The target was DNA-protecting protein DprA from Desulfurellales, possibly a single domain of it.

Target sequence: MLQRNEIVIALSNSNIILKELSQFHSIEEIYEKHKPKVDTKKIDFDLDYIYKNNITVIDYFDKNYPQNLKNIDYPPLVLFVKGHFDSSKLFFSIVGTRYPSGYGEKCALIFSKELTLSNFSIVSGLARGIDSIAHKSCLENKGYSVGVLGCGIDIVYPKENQPLFDMMTQMGAIISEFAIQTPPNAYNFPRRNRIITGLSEGLLVVEADIKSGSLISAKYAQEQSKPVFAIPGEIFSKRSYGTNQLIKDGAFLAQEPSDIVFYFYREIKTTLNRNDENQQKPTLTKQEAYVLDAIEGEISLDEIACKVNLSIDELTCVIFDLELKGAIKRLDFDRVRKL

Starting binder, a 94-residue minibinder: MSMKEKVIAGEATVESLKEYAEELLEELEEIEFDEEEQEEEYEEREKLVKVQNKLNDGADFDDPNFDEDQEALLNEIVLLLDEVEKAIFKPKRN

Predicted starting complex, target first:
């Protein structure tokens, strides 16, 4: 008779994937219904690897399983985790070509940084190019980042990304749906992309040609009812063909990071209004309420600081919290207005 | 099984995709296109021919040590077949 942790590994090794899991109440129920083939030597090897390498295993029924991911078609039944996975974070995905131009590199750097500073946690696939730049930019700005693999949690792919994998393990998380020892076969990556978007509130595509897996990610995001943003580019650049086509097909044109940030502040505000039966307005601290009352029209941080007798450092923290709570809008780095 | 389901199930092998492309070609040939739709039929047929040529020209998605060219090839094939699938099975204007 298998223990619960052995059941989880058996289901992972048998690649059990179902369109919907909501009709089941436990991992054991799925095991009894599907009765997967059991290889006890492989299970023992996997459990030993998990223990020795501090891997966390999360199944669909764990309280720490990401709520956004439960809602996609074919949610992963089992996730393997290196590092510290925090499913309470507000995730946003950045993807694109493995071979960006200098323009694409700069865009990925700036967008990942600014979204990180706006309290988004960045999700990508740990691939070369845009993925790596997005991860590194997030972590260098002291953010939280999650990488989603197309192979077993035990494999670094591509090999040259070993330093990035090390950073992610320390400062973020790496996750995989795939059983331990699963090689990075080509067909794993289009499948993996559903998880990148499934974790996230939306997707940015930086640069993409017609062959890019990031276009498959955009299709998943659209099917998951999540906004797709794309950075436009020159019409003669193959790296812009995919992103320009996404915009033509209805993706949001991303000209600057605030295009993304303001979209979600508007969505957060709308969601709170819909839940009015048990409405709790965002609670403002006494200091936040005091600062908010000093904001009249378009006003600079220096002007506010003079009115409320706070240092710029103290005010910056309060303004950031007010922005997150939807009480003010940032017009640029120096000016705000009341909402 | 749809193209999305083949991808998720790990069944997007060279042989499975060849068979699926042939199935879509048969479906396309069974549709009667009016004069306005004949260019659309030609475009979808050209996508299927392109897929079959790419699959016959060195595709190997099962190699655990594949390079990125095989992943890019698979991505292109998946996108093309998804487009054809949607063109064949989308409801037409009422």
């Amino acid at each position: 008779m298998l223990q619960r942790n052995e059941i989880v590994i058996a289901l992972s090794n048998s690649n059990i994937i179902l369109k919907e899991l909501s009709q089941f109440h436990s991992i054991e129920e799925i095991y009894e219904k599907h009765k997967p083939k059991v290889d006890t030597k492989k299970i023992d090897f996997d459990l030993d690897y998990i223990y020795k390498n501090n891997i966390t295993v999360i199944d669909y029924f764990d309280k720490n399983y990401p709520q956004n991911l439960k809602n996609i078609d074919y949610p992963p039944l089992v996730l393997f985790v290196k590092g510290h996975f925090d499913s309470s974070k507000l995730f946003f995905s950045i993807v694109g070509t493995r071979y960006p131009s200098g323009y694409g590199e700069k865009c990925a750097l700036i967008f990942s940084k600014e979204l990180t500073l706006s309290n988004f946690s960045i999700v990508s696939g740990l691939a070369r190019g845009i993925d790596s730049i997005a991860h590194k930019s997030c972590l260098e700005n002291k953010g939280y980042s999650v990488g989603v693999l197309g192979c077993g949690i035990d494999i670094v792919y591509p090999k040259e990304n070993q330093p990035l994998f090390d950073m992610m393990t320390q400062m973020g998380a790496i996750i995989s749906e795939f059983a331990i020892q699963t090689p990075p076969n080509a067909y794993n990556f289009p499948r993996r992309n559903r998880i990148i978007t499934g974790l996230s509130e939306g997707l940015l595509v930086v640069e993409a040609d017609i062959k890019s897996g990031s276009l498959i990610s955009a299709k998943y995001a659209q099917e998951q009812s999540k906004p797709v943003f794309a950075i436009p580019g020159e019409i003669f650049s193959k790296r812009s063909y995919g992103t320009n086509q996404l915009i033509k097909d209805g993706a949001f044109l991303a000209q600057e990071p605030s295009d993304i940030v303001f979209y979600f502040y508007r969505e957060i505000k709308t969601t709170l209004n819909r839940n009015d039966e048990n409405q709790q307005k965002p609670t403002l601290t006494k200091q936040e309420a005091y600062v908010l009352d000093a904001i009249e029209g378009e006003i600079s941080l220096d002007e506010i600081a003079c009115k409320v007798n706070l240092s710029i450092d103290e005010l910056t923290c309060v303004i950031f919290d007010l922005e997150l709570k939807g009480a003010i809008k940032r017009l640029d780095f120096d000016r705000v207005r009341k909402l | 099984m749809s193209m999305k389901e083949k991808v998720i199930a790990g069944e997007a092998t060279v042989e499975s995709l060849k068979e699926y492309a042939e199935e879509l070609l048969e479906e396309l040939e069974e549709i009667e296109f009016d004069e306005e739709e004949q260019e659309e039929e030609y475009e979808e047929r050209e996508k299927l021919v392109k897929v079959q040529n790419k699959l016959n020209d060195g595709a190997d998605f099962d190699d655990p040590n594949f390079d990125e060219d095989q992943e890019a090839l698979l991505n292109e094939i998946v996108l093309l077949l998804d487009e054809v699938e949607k063109a064949i099975f989308k409801p037409k204007r009422n």

The site on the target combined exposed aromatic residues (Tyr74, Tyr187, Phe189, Tyr220), a nonpolar stretch at Leu215 and Ile216, and basic side chains including Arg98, Arg128, Lys211 and Lys219. The starting binder met it with helix 1, helix 4 and the loop before helix 4. All structures and binding effects here were computed, and none were measured. Each candidate was made from the best design so far, the parent, and compared with it.

## Candidate 1

Ala9Leu, in helix 1, scored above the starting design. Alanine had only grazed target Asn15 and Arg191, whereas leucine packed against target Ile17 and Tyr74, probably covering nonpolar surface beyond a methyl group's reach. Binder Ile8 gave up its own contact with Ile17, and binder Asp62 settled against target Tyr187. This became the parent.

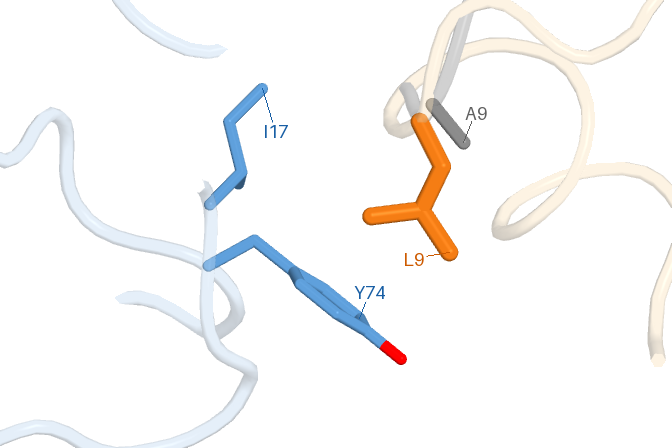
Ala9Leu beside target Ile17 and Tyr74, with the old side chain in gray, the new in orange and target residues in blue. In every panel, a dashed line is a polar contact in that particular model; the text counts only contacts that most of the models share.

## Candidate 2

Asp62Pro + Asn75Ser was predicted to bind more weakly than the parent. In the loop, proline largely lost the aspartate's contact with target Tyr187. In helix 4, asparagine had rested on target Ile216, which the shorter serine only brushed. Either loss could have been responsible, and both mutations were dropped.

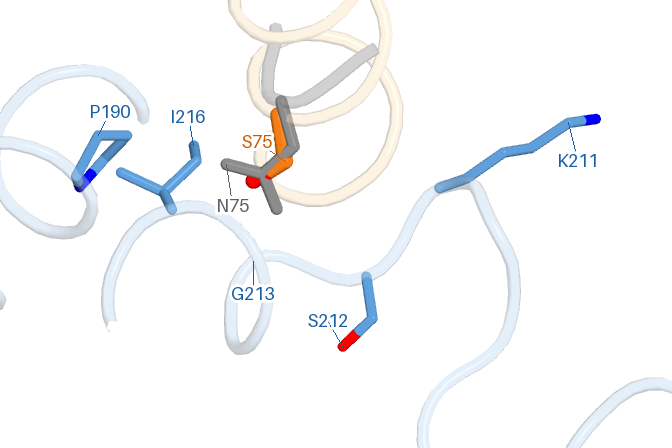
Asn75Ser with target Pro190, Lys211, Ser212, Gly213 and Ile216.

## Candidate 3

Glu71Gln + Ala72Asp, both in helix 4, was expected to enhance affinity. Glutamine replaced the glutamate's salt bridge to target Arg98 with a hydrogen bond and stayed against target Phe189. Aspartate formed a new bridge to Arg98, where alanine had merely skimmed target Lys211. The arginine thus had both a neutral and a charged partner here, a plausible benefit of the pair. Both were carried forward.

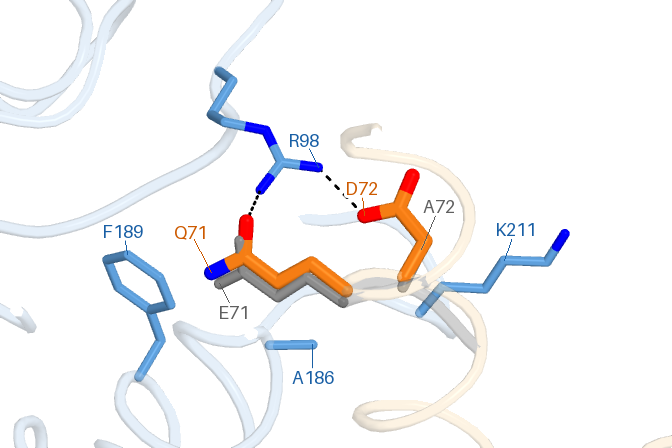
Glu71Gln + Ala72Asp with target Arg98, Ala186, Phe189 and Lys211.

## Candidate 4

Lys47Glu + Leu74Phe + Leu80Ile scored level with the parent. Binder positions 47 (helix 3) and 80 (helix 4) made no lasting target contact before or after. In helix 4, phenylalanine covered the same target residues as leucine, Ala186, Tyr187 and Pro190, suggesting that this patch accepted either hydrophobic shape. The parent was retained.

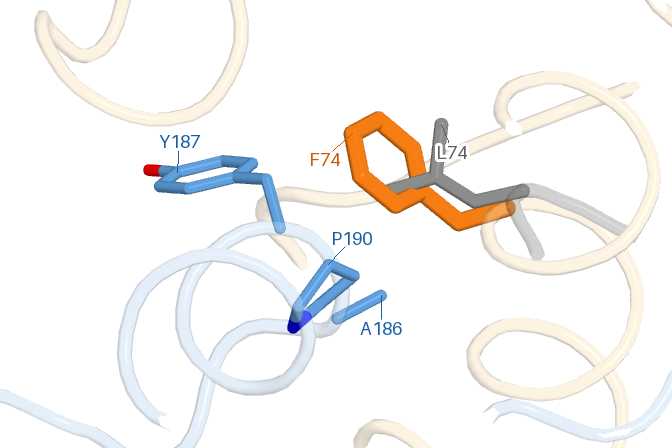
Leu74Phe against target Ala186, Tyr187 and Pro190.

## Candidate 5

Leu79His, in helix 4, was expected to reduce affinity. Leucine had lain against target Leu215, Ile216 and Lys219, whose long side chain is largely hydrocarbon. Histidine left all three and touched target Ile210 instead. A flat, polar ring apparently suited this nonpolar surface less well, and leucine stayed.

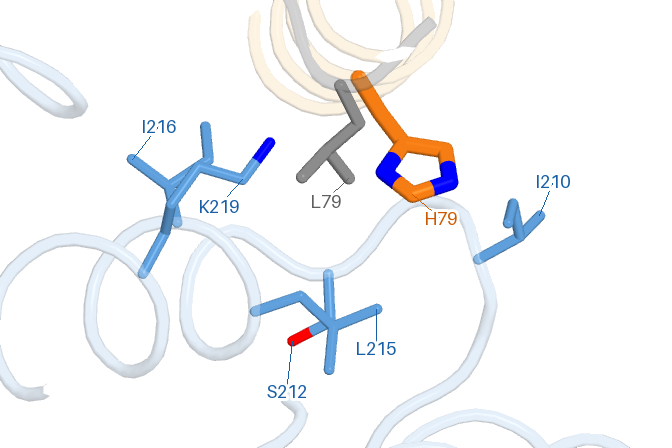
Leu79His with target Ile210, Ser212, Leu215, Ile216 and Lys219.

## Candidate 6

Asp63Glu + Gln71Met + Glu76Ser left predicted affinity about unchanged. Methionine lost the hydrogen bond to target Arg98 but packed along that residue and target Ala186 and Phe189, perhaps compensating. Serine gave up most of the glutamate's contact with target Lys211, and binder loop position 63 lost a marginal contact with target Asn185. None was kept.

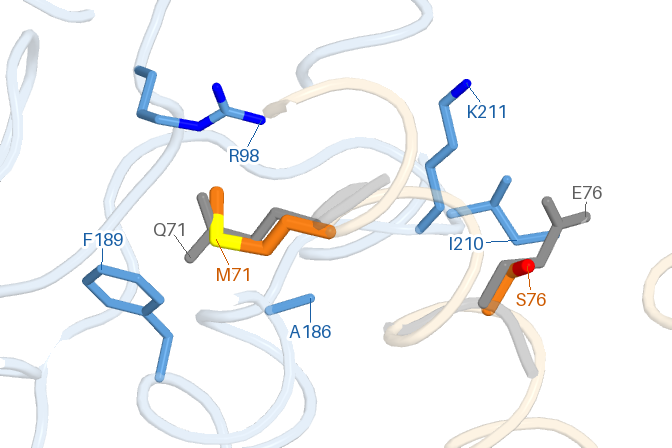
Gln71Met + Glu76Ser with target Arg98, Ala186, Phe189, Ile210 and Lys211.

## Candidate 7

With Ile8Val + Leu9Ile + Phe61Tyr, the binder was predicted to bind far more weakly. The contacts did not explain so large a drop. Both helix 1 replacements still met target Tyr74 and also reached target Ile17, Val8 kept the contact with target Arg194, and the loop aromatic remained peripheral. Elsewhere, binder Lys4 lost its salt bridge to target Asp73. The parent stood.

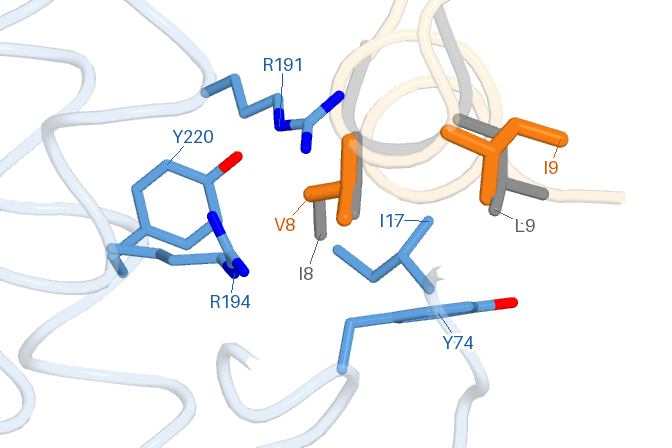
Ile8Val + Leu9Ile with target Ile17, Tyr74, Arg191, Arg194 and Tyr220.

## Candidate 8

Asn75Glu, in helix 4, scored about the same as the parent. The backbone hydrogen bond moved from target Lys211 to Gly213, packing on target Ile216 persisted, and the glutamate formed a salt bridge with target Arg98. However, binder Glu68 lost its bridge to that arginine, so one ion pair may simply have replaced another. The mutation was not adopted.

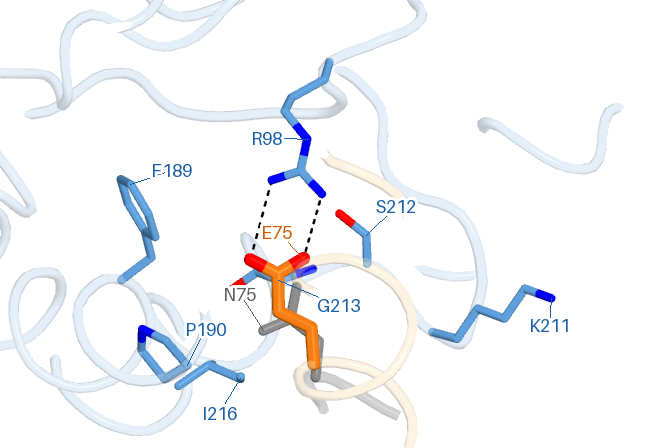
Asn75Glu with target Arg98, Lys211, Gly213 and Ile216.

## Candidate 9

Asp72His + Glu76Ala scored below the parent. Histidine abandoned the salt bridge with target Arg98 and leaned on target Lys211, which alanine at binder position 76 now hardly reached. Both mutations removed negative charge from helix 4 opposite a basic surface. Since candidate 6 had tolerated losing Glu76, the broken bridge seemed the likelier cause, though it was not tested alone. Both were discarded.

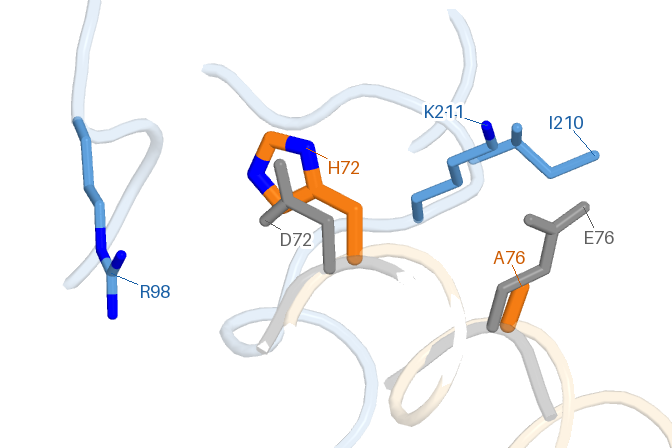
Asp72His + Glu76Ala with target Arg98, Ile210 and Lys211.

## Candidate 10

Ser2Thr made no appreciable difference to predicted binding. Neither side chain, in the binder's N-terminal loop, held a contact with the target, so the extra methyl group presumably had nothing to pack against. The parent was unchanged.

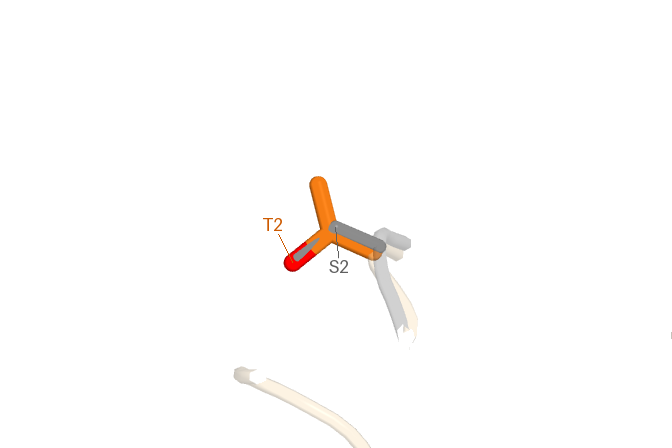
Ser2Thr, with no target residue near enough to draw.

## Candidate 11

Glu68Lys, in helix 4, was expected to reduce affinity sharply. The glutamate had formed salt bridges with target Arg98 and Arg128 and a hydrogen bond with target Tyr99. Lysine only packed on the tyrosine. Losing this network and placing a positive charge near two arginines probably accounted for the drop, so Glu68 stayed.

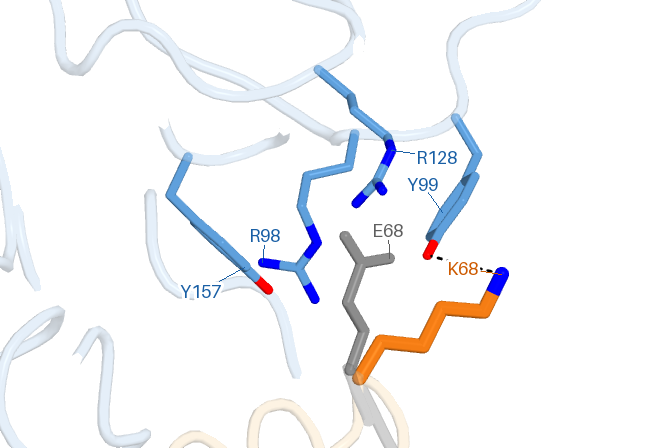
Glu68Lys with target Arg98, Tyr99, Arg128 and Tyr157.

## Candidate 12

Glu5Arg + Gln71Val was predicted to bind more weakly. In helix 1, arginine preserved both the hydrogen bond and the packing with target Tyr74, despite the reversed charge. Valine sat on target Ala186 and Phe189 but no longer reached target Arg98, as glutamate, glutamine and methionine all had. Its shortness may have mattered, although the charge reversal could also have contributed. Neither was retained.

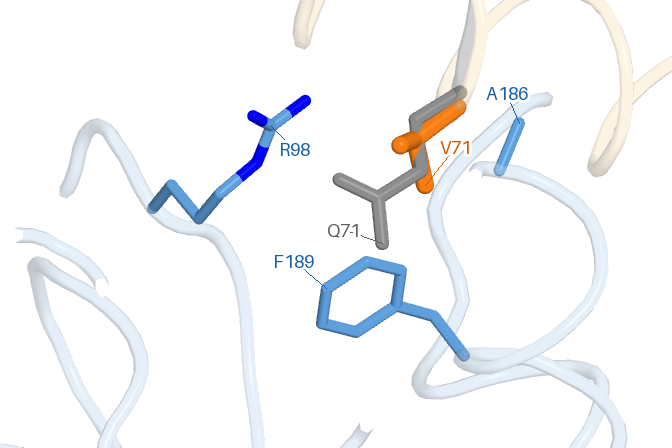
Gln71Val with target Arg98, Ala186 and Phe189.

## Candidate 13

Ile8Gln + Asp62Met + Glu68Leu scored far below the parent. The complex could not be modelled reliably, so the new contacts were unknown. In the parent, binder Ile8 had packed on target Tyr74 and Arg194, and binder Asp62 on target Tyr187. Leucine could not have sustained the salt bridges of binder Glu68, a suspect given candidate 11, but the other mutations could have shared the blame. All were dropped.

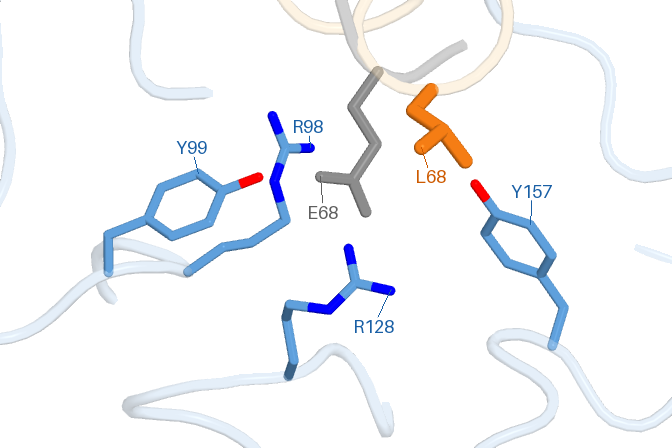
Glu68Leu, laid onto the parent's pose, with target Arg98, Tyr99, Arg128 and Tyr157.

## Candidate 14

Lys4Leu + Leu74Phe + Asn75Glu was predicted to bind more tightly. In helix 1, leucine gave up salt bridges to target Asp73 and Glu223 but stayed on target Tyr220, where binder Ile8 joined it. Phe74 covered target Ala186, Tyr187 and Pro190, while Glu75 paired with target Arg98 and hydrogen-bonded to the backbone of target Gly213.

The two helix 4 mutations had appeared separately in candidates 4 and 8 without a gain. Nonpolar packing around Tyr220 was therefore a possible explanation, but so was the combination, since Lys4Leu was never tried alone. This became the parent.

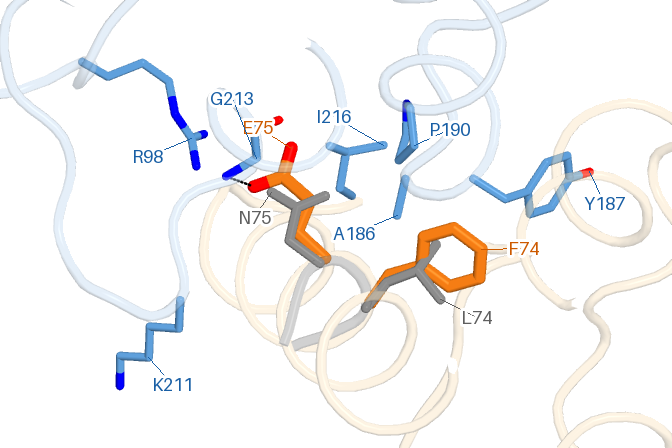
Leu74Phe + Asn75Glu with target Arg98, Ala186, Tyr187, Pro190, Gly213 and Ile216.

## Candidate 15

Ser2Thr + Val14Phe scored on a par with the parent. Threonine again stayed clear of the target. In helix 2, where valine had held no contact, phenylalanine packed on target Tyr187 and made a backbone hydrogen bond with it. Binder Phe61 lost its contact with that tyrosine, possibly cancelling any benefit. Neither mutation was kept.

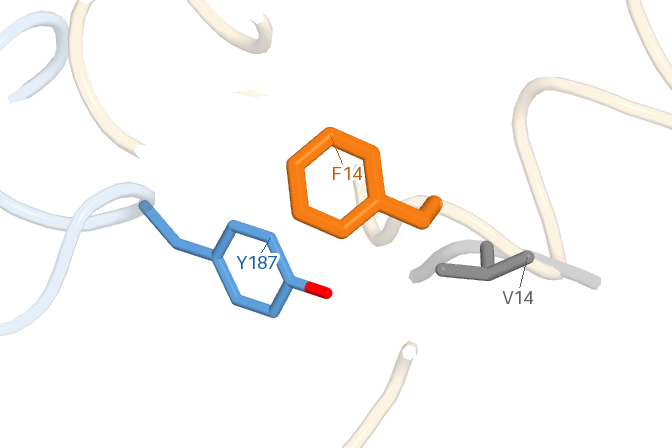
Val14Phe beside target Tyr187.

## Candidate 16

For Leu81Val, predicted affinity was essentially unchanged. This helix 4 position did not engage the target with either side chain. Binder Phe66 lost contact with target Ala186 at no evident cost, and the parent was retained.

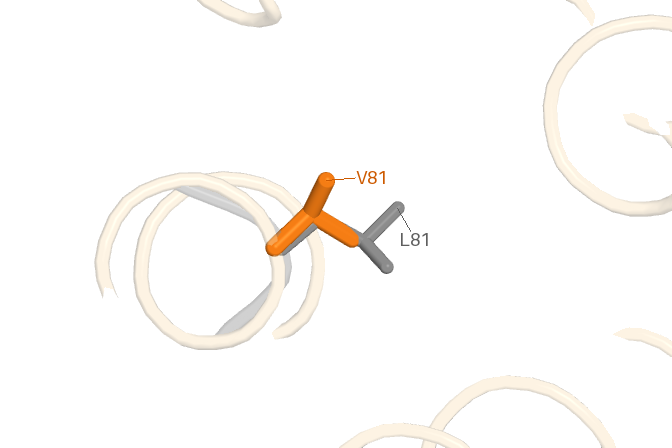
Leu81Val, with no target residue close enough to show.

## The best design

Candidate 14 was the best overall, carrying Lys4Leu + Ala9Leu + Glu71Gln + Ala72Asp + Leu74Phe + Asn75Glu. It scored far above the starting design, and its interface was predicted with confidence.

Final sequence: MSMLEKVILGEATVESLKEYAEELLEELEEIEFDEEEQEEEYEEREKLVKVQNKLNDGADFDDPNFDEDQQDLFEEIVLLLDEVEKAIFKPKRN

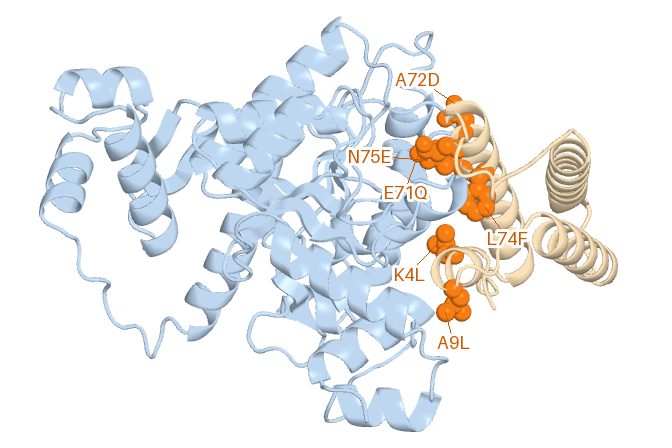
The final complex, with the target in pale blue, the binder in pale orange and side chains that differ from the start as orange spheres.

## What the predictions favored

The predictions favored acidic binder residues facing the target's arginines: Glu68 at Arg128 and Tyr99, and Asp72 at Arg98. Binder position 75 accepted asparagine or glutamate, both able to hydrogen-bond to the target backbone. Position 71 appeared to need enough length to reach Arg98 while lying on target Phe189.

Nonpolar packing carried much of the rest. Binder Leu4, Ile8 and Leu9 covered target Tyr220, Tyr74 and Ile17. Leucine or phenylalanine at binder position 74, with Phe66 in the loop, covered the target surface from Pro184 to Pro190. Binder Leu79 suited target Leu215 and Ile216.

The clearest things to avoid were a positive charge at binder position 68 and histidine at 79. Replacing Ile8 or Asp72, or shortening residue 71 or 75, also accompanied weaker predicted binding, though only alongside other mutations. Changes away from the interface, or new contacts that displaced existing ones, offered little.